Side-chain substitutions in a minibinder against a nucleoside triphosphate pyrophosphatase

The target is a bacterial nucleoside triphosphate pyrophosphatase: MSTLILASASPQRKTLLEGLGLAFTVCPSAAEESLCTETDPVCRATVLARMKAEDVRVRHPDAWVLGCDTLVVSSSGTLLEKPVDAEDARRMLRLQSASASTVHSTLCLLSPEGESFEGISSSTVHFTTLADEQIEWWISTGEWKDRSGSFQIDGKGQLMIEKLEGDWSGVVGLPVFLLGDLFFQVGFSIQDFGKVDIFAG

The starting binder has 75 residues: LPRRRSSKSSSPFARDYSRKEIKKVAKLVVKAAKKHGISVDEKYVERMLKEYLEDYDFLPLAAHAFLQYLKRAKQ

A model of the two together, with the target as the first chain:
Amino acid sequence: MSTLILASASPQRKTLLEGLGLAFTVCPSAAEESLCTETDPVCRATVLARMKAEDVRVRHPDAWVLGCDTLVVSSSGTLLEKPVDAEDARRMLRLQSASASTVHSTLCLLSPEGESFEGISSSTVHFTTLADEQIEWWISTGEWKDRSGSFQIDGKGQLMIEKLEGDWSGVVGLPVFLLGDLFFQVGFSIQDFGKVDIFAG
Amino acid sequence: LPRRRSSKSSSPFARDYSRKEIKKVAKLVVKAAKKHGISVDEKYVERMLKEYLEDYDFLPLAAHAFLQYLKRAKQ
Repeated sequence: MSTLILASASPQRKTLLEGLGLAFTVCPSAAEESLCTETDPVCRATVLARMKAEDVRVRHPDAWVLGCDTLVVSSSGTLLEKPVDAEDARRMLRLQSASASTVHSTLCLLSPEGESFEGISSSTVHFTTLADEQIEWWISTGEWKDRSGSFQIDGKGQLMIEKLEGDWSGVVGLPVFLLGDLFFQVGFSIQDFGKVDIFAG
Repeated sequence: LPRRRSSKSSSPFARDYSRKEIKKVAKLVVKAAKKHGISVDEKYVERMLKEYLEDYDFLPLAAHAFLQYLKRAKQ
């Protein structure tokens, strides 16, 4: 009997997937992301999602595995990944202040047989002008940690973001509409969501 | 038994990789393998990455797959 595994340690991704009523387990990926030398943001995010799914599938060959990646690109084209420290987070917030960032969230749904079903969700996030005091406030919350681009859109992070064009769940890190599209490709429809174990047959 | 579901992909990002790119990634594989207690020759890794690219559309995926092979072979 097949199961669904989320190959991510992200609490936000887990919460979004739980909201769909799906049965799944979490197995964080141990993929060596430094091996990905692709620099085009869309290609990079696509490959990273696939690498994470493949890493978990090798260890769970009878499961469906969902891999994810989220990258942020500033309006100047600078790739903004997870900050290494608070100073890096400040740099990223200054780059995004009073401008628009693009958030690319990719999914890879990998079957037990190794077939991949992939897609990308791209959204635009419009930041207000961030004065130094607002940046320090955000840094003090700690919510910049482990987030591409050093922000979260939900909760306190919404105070920095004046407009979203795209998929809110994609900005959070698990694009729900895209996931539904991938499930359709493997034989499930929107009305099957809410059933606890759609992969059990 | 369906044979149409190959691991090969026709991704719009699939491309040929230069010798320089393969060499760069081979160095990264050697470094990653060392973190797992595995010593491996860089030229050998380059050759194996070229072979793995016959089955993978992306060099990083080929590198990941080969690193996993090395880790299992150590055991």

The site on the target includes a stretch from Ala30 to Glu38, where Leu35 and Cys36 lie among acidic residues, and a helix presenting Val42, Cys43, Val47, Arg50, Met51, Glu54 and Asp55. The binder meets it with its first and third helices and several loop residues. All structures and binding outcomes here are computed, and none is measured. Each candidate is built on the best design so far and compared with it.

The first candidate carries His64→Asn in the binder's third helix, where histidine rests against target Ala31 and Asp55. Under this substitution, predicted binding is better, and Asn64 is kept. It touches target Ala31 and Met51 and hydrogen-bonds to Asp55 and the Glu32 backbone. The binder shifts, gaining contact with target Leu35 while losing some interactions, including a salt bridge to target Glu32. The compact amide probably suits these polar partners better than the ring.

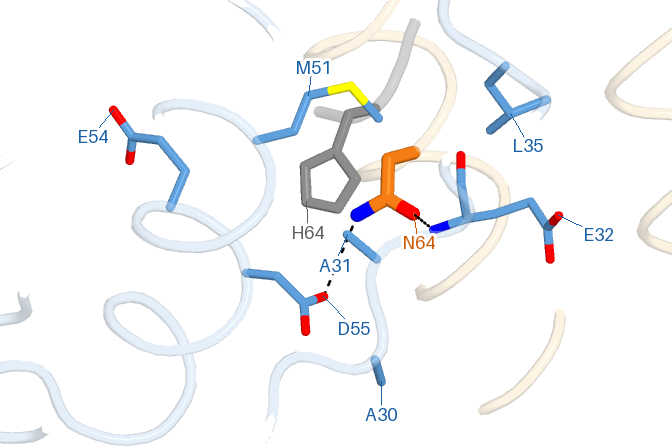
His64→Asn, with the old side chain gray, the new one orange, and target residues including Glu32, Met51 and Asp55 blue. Here and below, any dashes link polar atoms that lie close in one sampled model; the text goes by what most predictions agree on, which may be fewer bonds.

One turn along, Gln68→Asn shortens a side chain that hydrogen-bonds to the backbone of target Ala30. The modelled complex stays about as strong as before, so Gln68 remains. Asn68 bonds to target Asp55 instead, and this exchange, along with gains and losses elsewhere, seems to balance out.

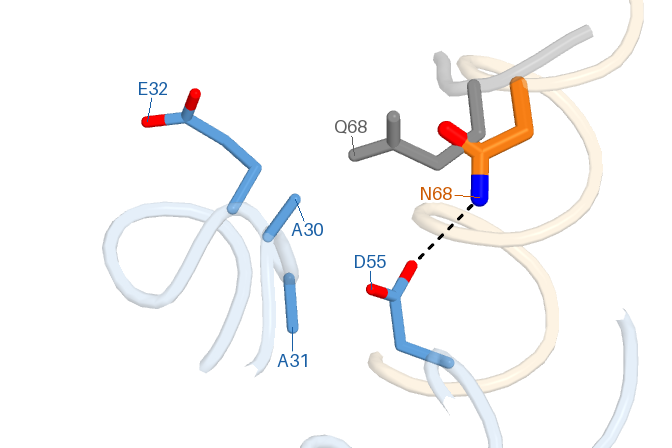
Gln68→Asn near target Ala30 and Asp55.

Leu61→Tyr changes a third-helix residue lying against target Arg50 and Met51. This binder is expected to bind far less avidly than the best design so far. Tyrosine touches the same pair, but the binder moves and its Pro60 leaves target Cys36. The ring is probably too bulky for this spot.

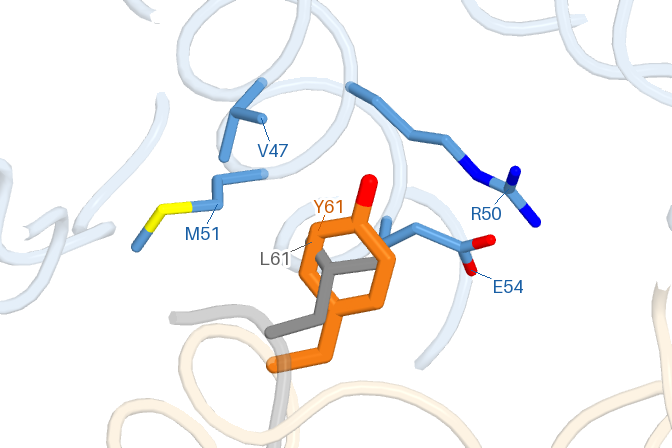
Leu61→Tyr beside target Arg50 and Met51.

Ala63→Leu enlarges a third-helix side chain that touches target Leu35. If tested, it is predicted to come out far behind the best design so far. No reliable bound arrangement emerges, which suggests that there is room for a methyl group here but little more.

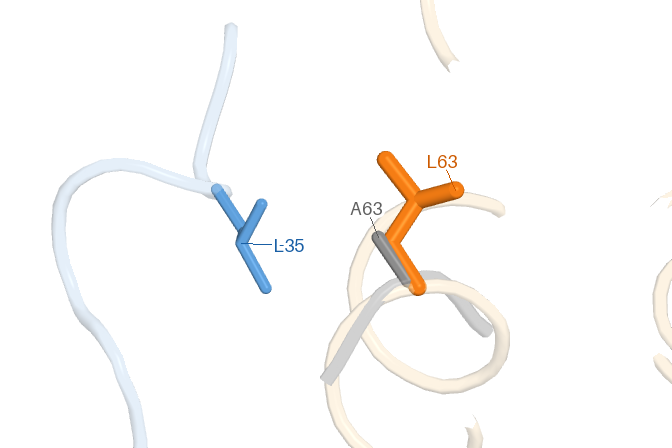
Ala63→Leu beside target Leu35.

Pro2→Ala alters a loop residue near the binder's amino terminus that has no lasting target contact. With it, the binder appears in the model to bind about as tightly, and Pro2 stays. Alanine finds no steady partner either, which may explain the indifference.

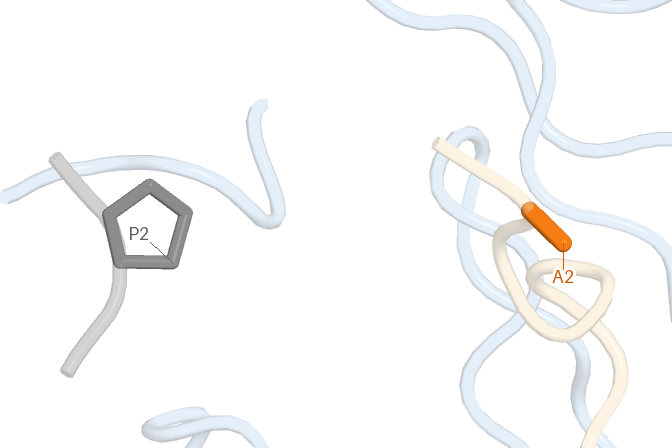
Pro2→Ala, with the old binder overlaid on the new pose and no target residue near enough to draw.

Leu61→Val again replaces the leucine that meets target Arg50 and Met51. Under this substitution, computed binding is better, and Val61 is carried forward. Valine keeps both contacts and adds target Glu54, while binder Phe58 now reaches target Arg50. A compact branched side chain may settle more comfortably against the target helix, where even the charged residues offer hydrocarbon stems for packing.

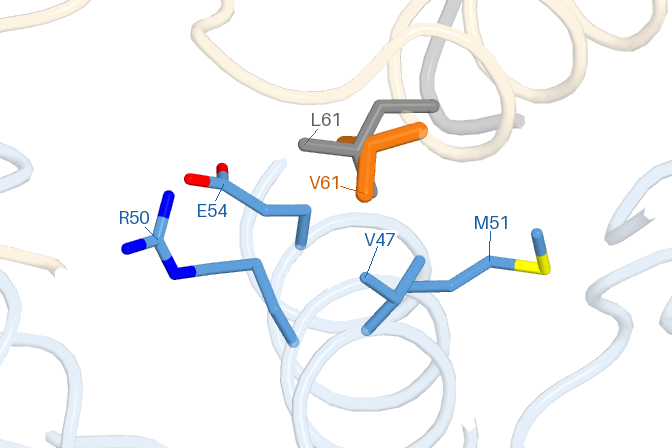
Leu61→Val among target Val47, Arg50, Met51 and Glu54.

The next candidate combines Arg5→Thr, Ser9→Asp and Pro60→Asp. In the binder's opening loop, Arg5 has no steady partner and Ser9 grazes target Arg50; in the third helix, Pro60 lies on target Cys36 and Val47. Owing to these substitutions, the complex is predicted to weaken greatly, and the binder cannot be placed with confidence. A carboxylate at position 60 would plausibly be costly against nonpolar neighbors, but the three effects are not separated.

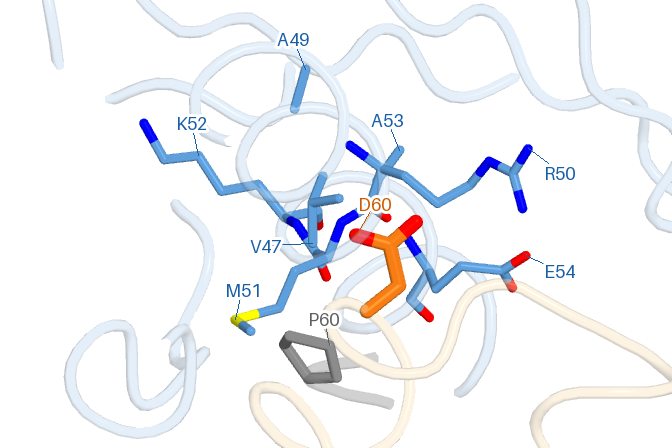
Pro60→Asp, overlaid on the earlier pose, near target Val47, Arg50 and Met51.

Pro60→Ala alone removes the ring that touches target Cys36 and Val47. The resulting binder is expected to bind far less avidly than the best design so far. Alanine contacts target Cys36 and Met51, and the pose changes, taking binder Phe13 off target Val42 and Cys43 and binder Leu67 off target Leu35. In this sequence context, proline may help hold the binder's orientation.

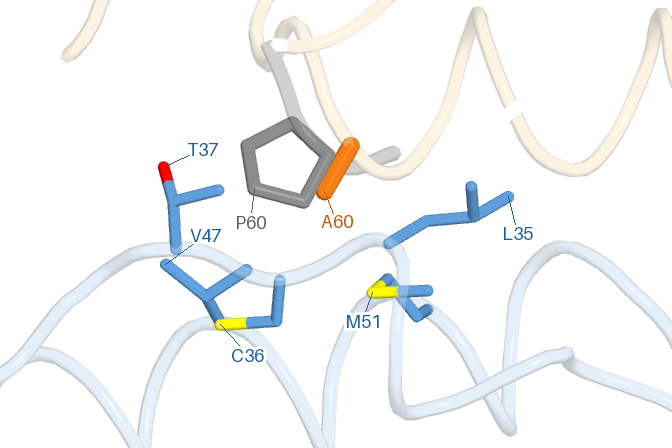
Pro60→Ala near target Cys36, Val47 and Met51.

Asn64→Tyr replaces the amide that bonds to target Asp55 and the Glu32 backbone. If tested, it is predicted to fall far behind the best design so far. Tyrosine still bonds to target Asp55 and reaches Leu35, but the backbone bond disappears, as does some packing by binder Phe13, Val29 and Phe58. Like histidine, it probably fits less well than a small amide.

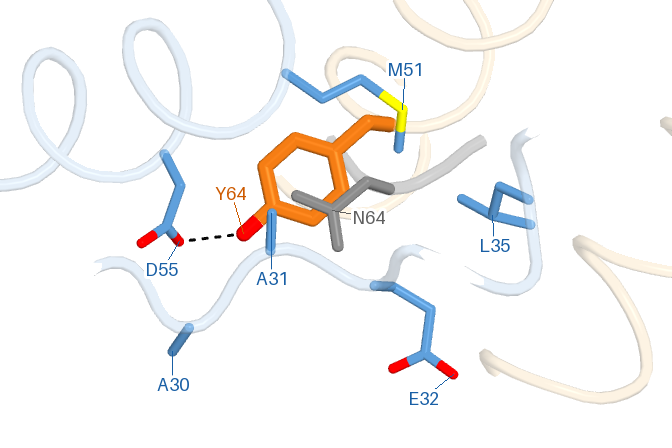
Asn64→Tyr among target Glu32, Leu35 and Asp55.

In the first helix, Leu28→Ala trims a side chain resting on target Leu35. With it, the modelled binder appears to bind less tightly, so Leu28 stays. Alanine only brushes the target leucine, and the lost hydrophobic contact is the likely cost.

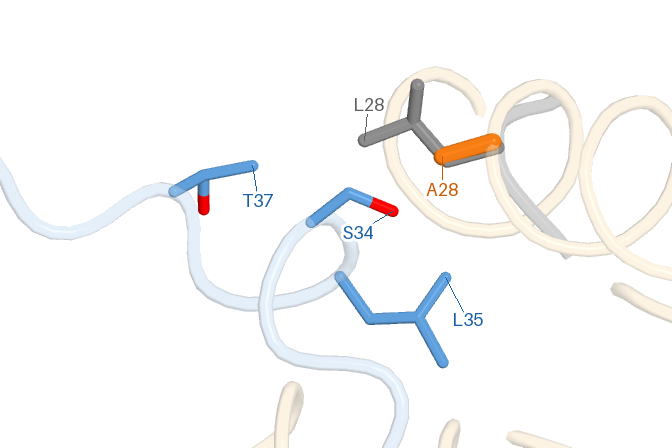
Leu28→Ala near target Ser34, Leu35 and Thr37.

Lys74→Ala removes a charge late in the third helix, where there is no persistent target contact. Under this substitution, predicted binding is essentially unaffected, and Lys74 is retained. Alanine has no steady partner either, so the position probably matters little to the interface.

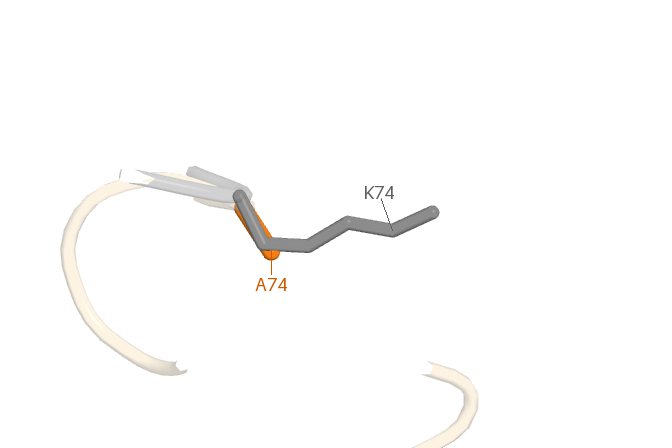
Lys74→Ala, with no target residue near enough to draw.

Another candidate joins Ser9→Thr, Pro60→Ala and Arg72→Ala. Binder Ser9 grazes target Arg50, Pro60 sits on target Cys36 and Val47, and Arg72, in the third helix, brushes target Val58. Owing to this combination, the computed complex strengthens, and all three are kept. Thr9 lightly touches target Ser116, Ala60 retains target Cys36, and Ala72 has no steady contact. These contacts do not explain the gain. Since Pro60→Ala alone fares much worse, its effect apparently depends on the accompanying substitutions.

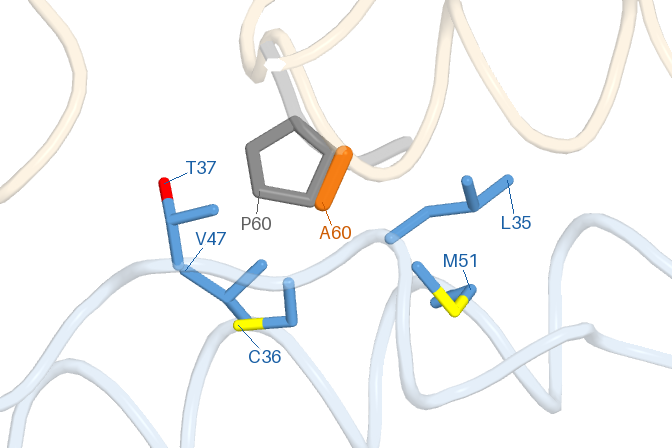
Pro60→Ala within the combined candidate, near target Leu35, Cys36 and Val47.

Lys24→Glu reverses the charge of a first-helix residue that just reaches target Thr37. This binder is expected to bind far less avidly than the best design so far. No dependable pose is found. Repulsion from the acidic stretch around target Glu38 is one possible cause.

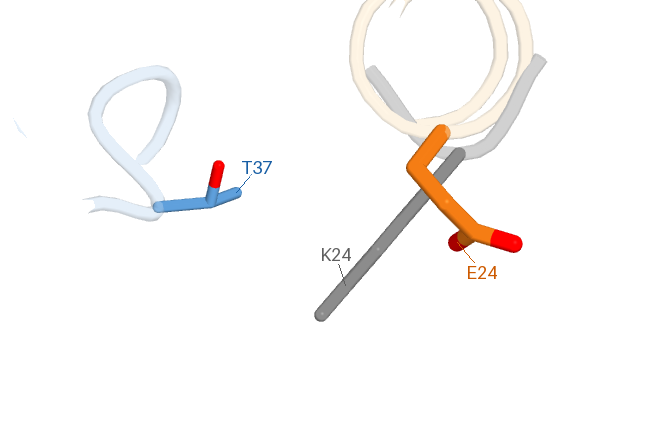
Lys24→Glu, overlaid on the earlier pose, beside target Thr37.

Phe13→Trp, Ala63→Gln and Gln68→Asp come together next. The binder's loop residue Phe13 covers target Val42, Cys43 and Thr46, Ala63 meets target Leu35, and Gln68 bonds to the target's Ala30 backbone. If tested, the trio is predicted to finish far behind the best design so far. It yields no trustworthy complex. Crowding at position 63 would agree with the leucine result, though any of the three could contribute.

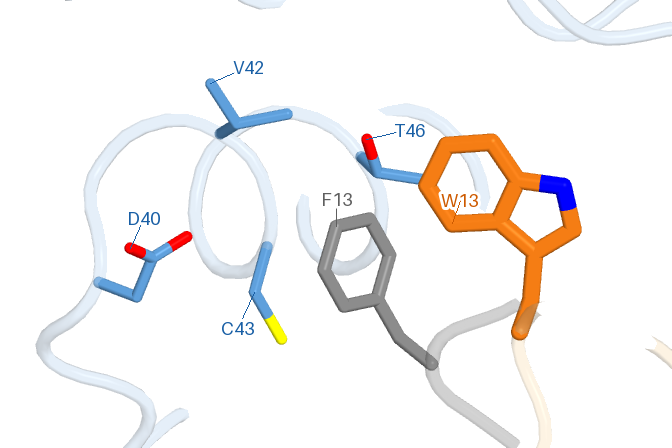
Phe13→Trp, overlaid on the earlier pose, near target Val42, Cys43 and Thr46.

Val61→Ile adds a carbon to the side chain touching target Arg50, Met51 and Glu54. With it, the binder appears in the prediction to bind about as tightly, so Val61 stays. Isoleucine keeps those contacts and adds target Val47. Both residues branch at the beta carbon, a shape that may fit here better than leucine's.

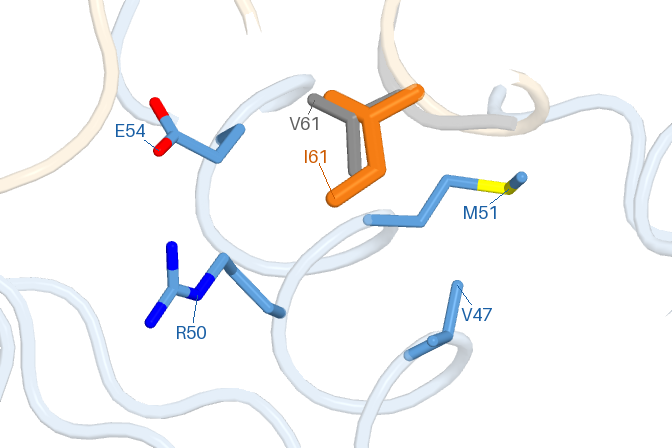
Val61→Ile among target Val47, Arg50, Met51 and Glu54.

A further candidate carries Lys23→Arg, Lys24→Glu and Asn64→His. In the binder's first helix, Lys23 has no steady partner and Lys24 grazes target Thr37, while binder Asn64 bonds to target Glu32 and Asp55. Under these substitutions, predicted binding is far worse, with no convincing pose. Glu24 and His64 are each disfavored in earlier comparisons, so both may contribute; the effect of Arg23 is unknown.

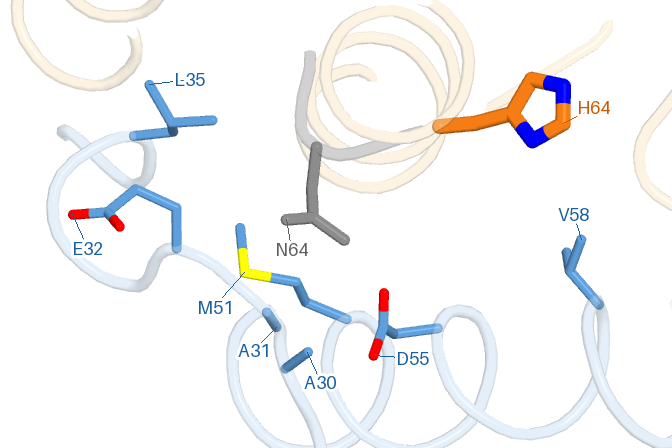
Asn64→His, overlaid on the earlier pose, near target Ala31, Glu32 and Asp55.

Arg5→Asn changes a loop residue that now touches target Glu113 and bonds to the target's Pro112 backbone, while lying near the like charge of target Arg57. The modelled complex holds about as well as before, and Arg5 remains. Asparagine makes no lasting contact, so relief from repulsion may offset the lost interactions.

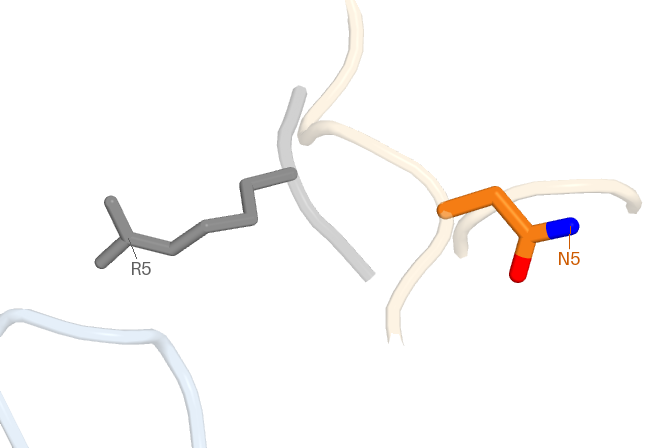
Arg5→Asn, with the old binder overlaid on the new pose and no target residue near enough to draw.

The best design overall carries Ser9→Thr, Pro60→Ala, Leu61→Val, His64→Asn and Arg72→Ala. Its interface is modelled with confidence, and it is predicted to bind far better than the starting binder. Its sequence is: LPRRRSSKTSSPFARDYSRKEIKKVAKLVVKAAKKHGISVDEKYVERMLKEYLEDYDFLAVAANAFLQYLKAAKQ

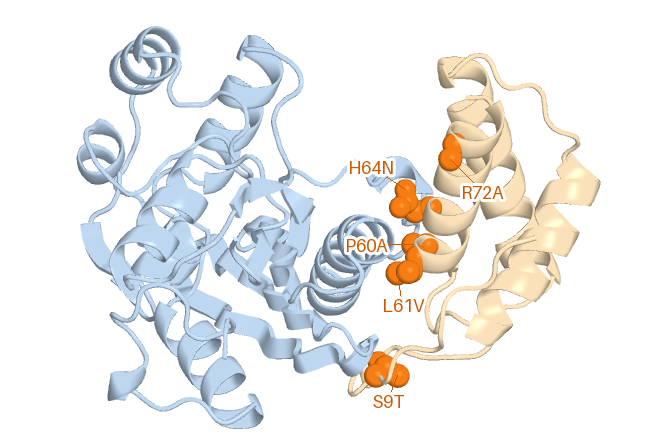
The final complex, with the target pale blue, the binder pale orange and the side chains that differ from the start as orange spheres.

The predictions favor compact side chains along the binder's third helix: asparagine at 64 to bond with target Asp55 and the Glu32 backbone, valine or isoleucine at 61 against target Arg50, Met51 and Glu54, and alanine at 63 against target Leu35. Either glutamine or asparagine serves at 68. Alanine at 60 is favored in the company of Thr9 and Ala72, but not alone. Around this core, binder position 28 benefits from leucine's reach to target Leu35. In the final model, binder Phe13 covers the patch around target Val42, and binder Arg15 and Lys35 pair with target Glu38 and Glu32, respectively.

The predictions argue against tyrosine at binder position 61, aromatic rings at 64, added bulk at 63, a shortened side chain at 28 and glutamate at 24. Aspartate at 60 is also suspect, though it appears only in combination.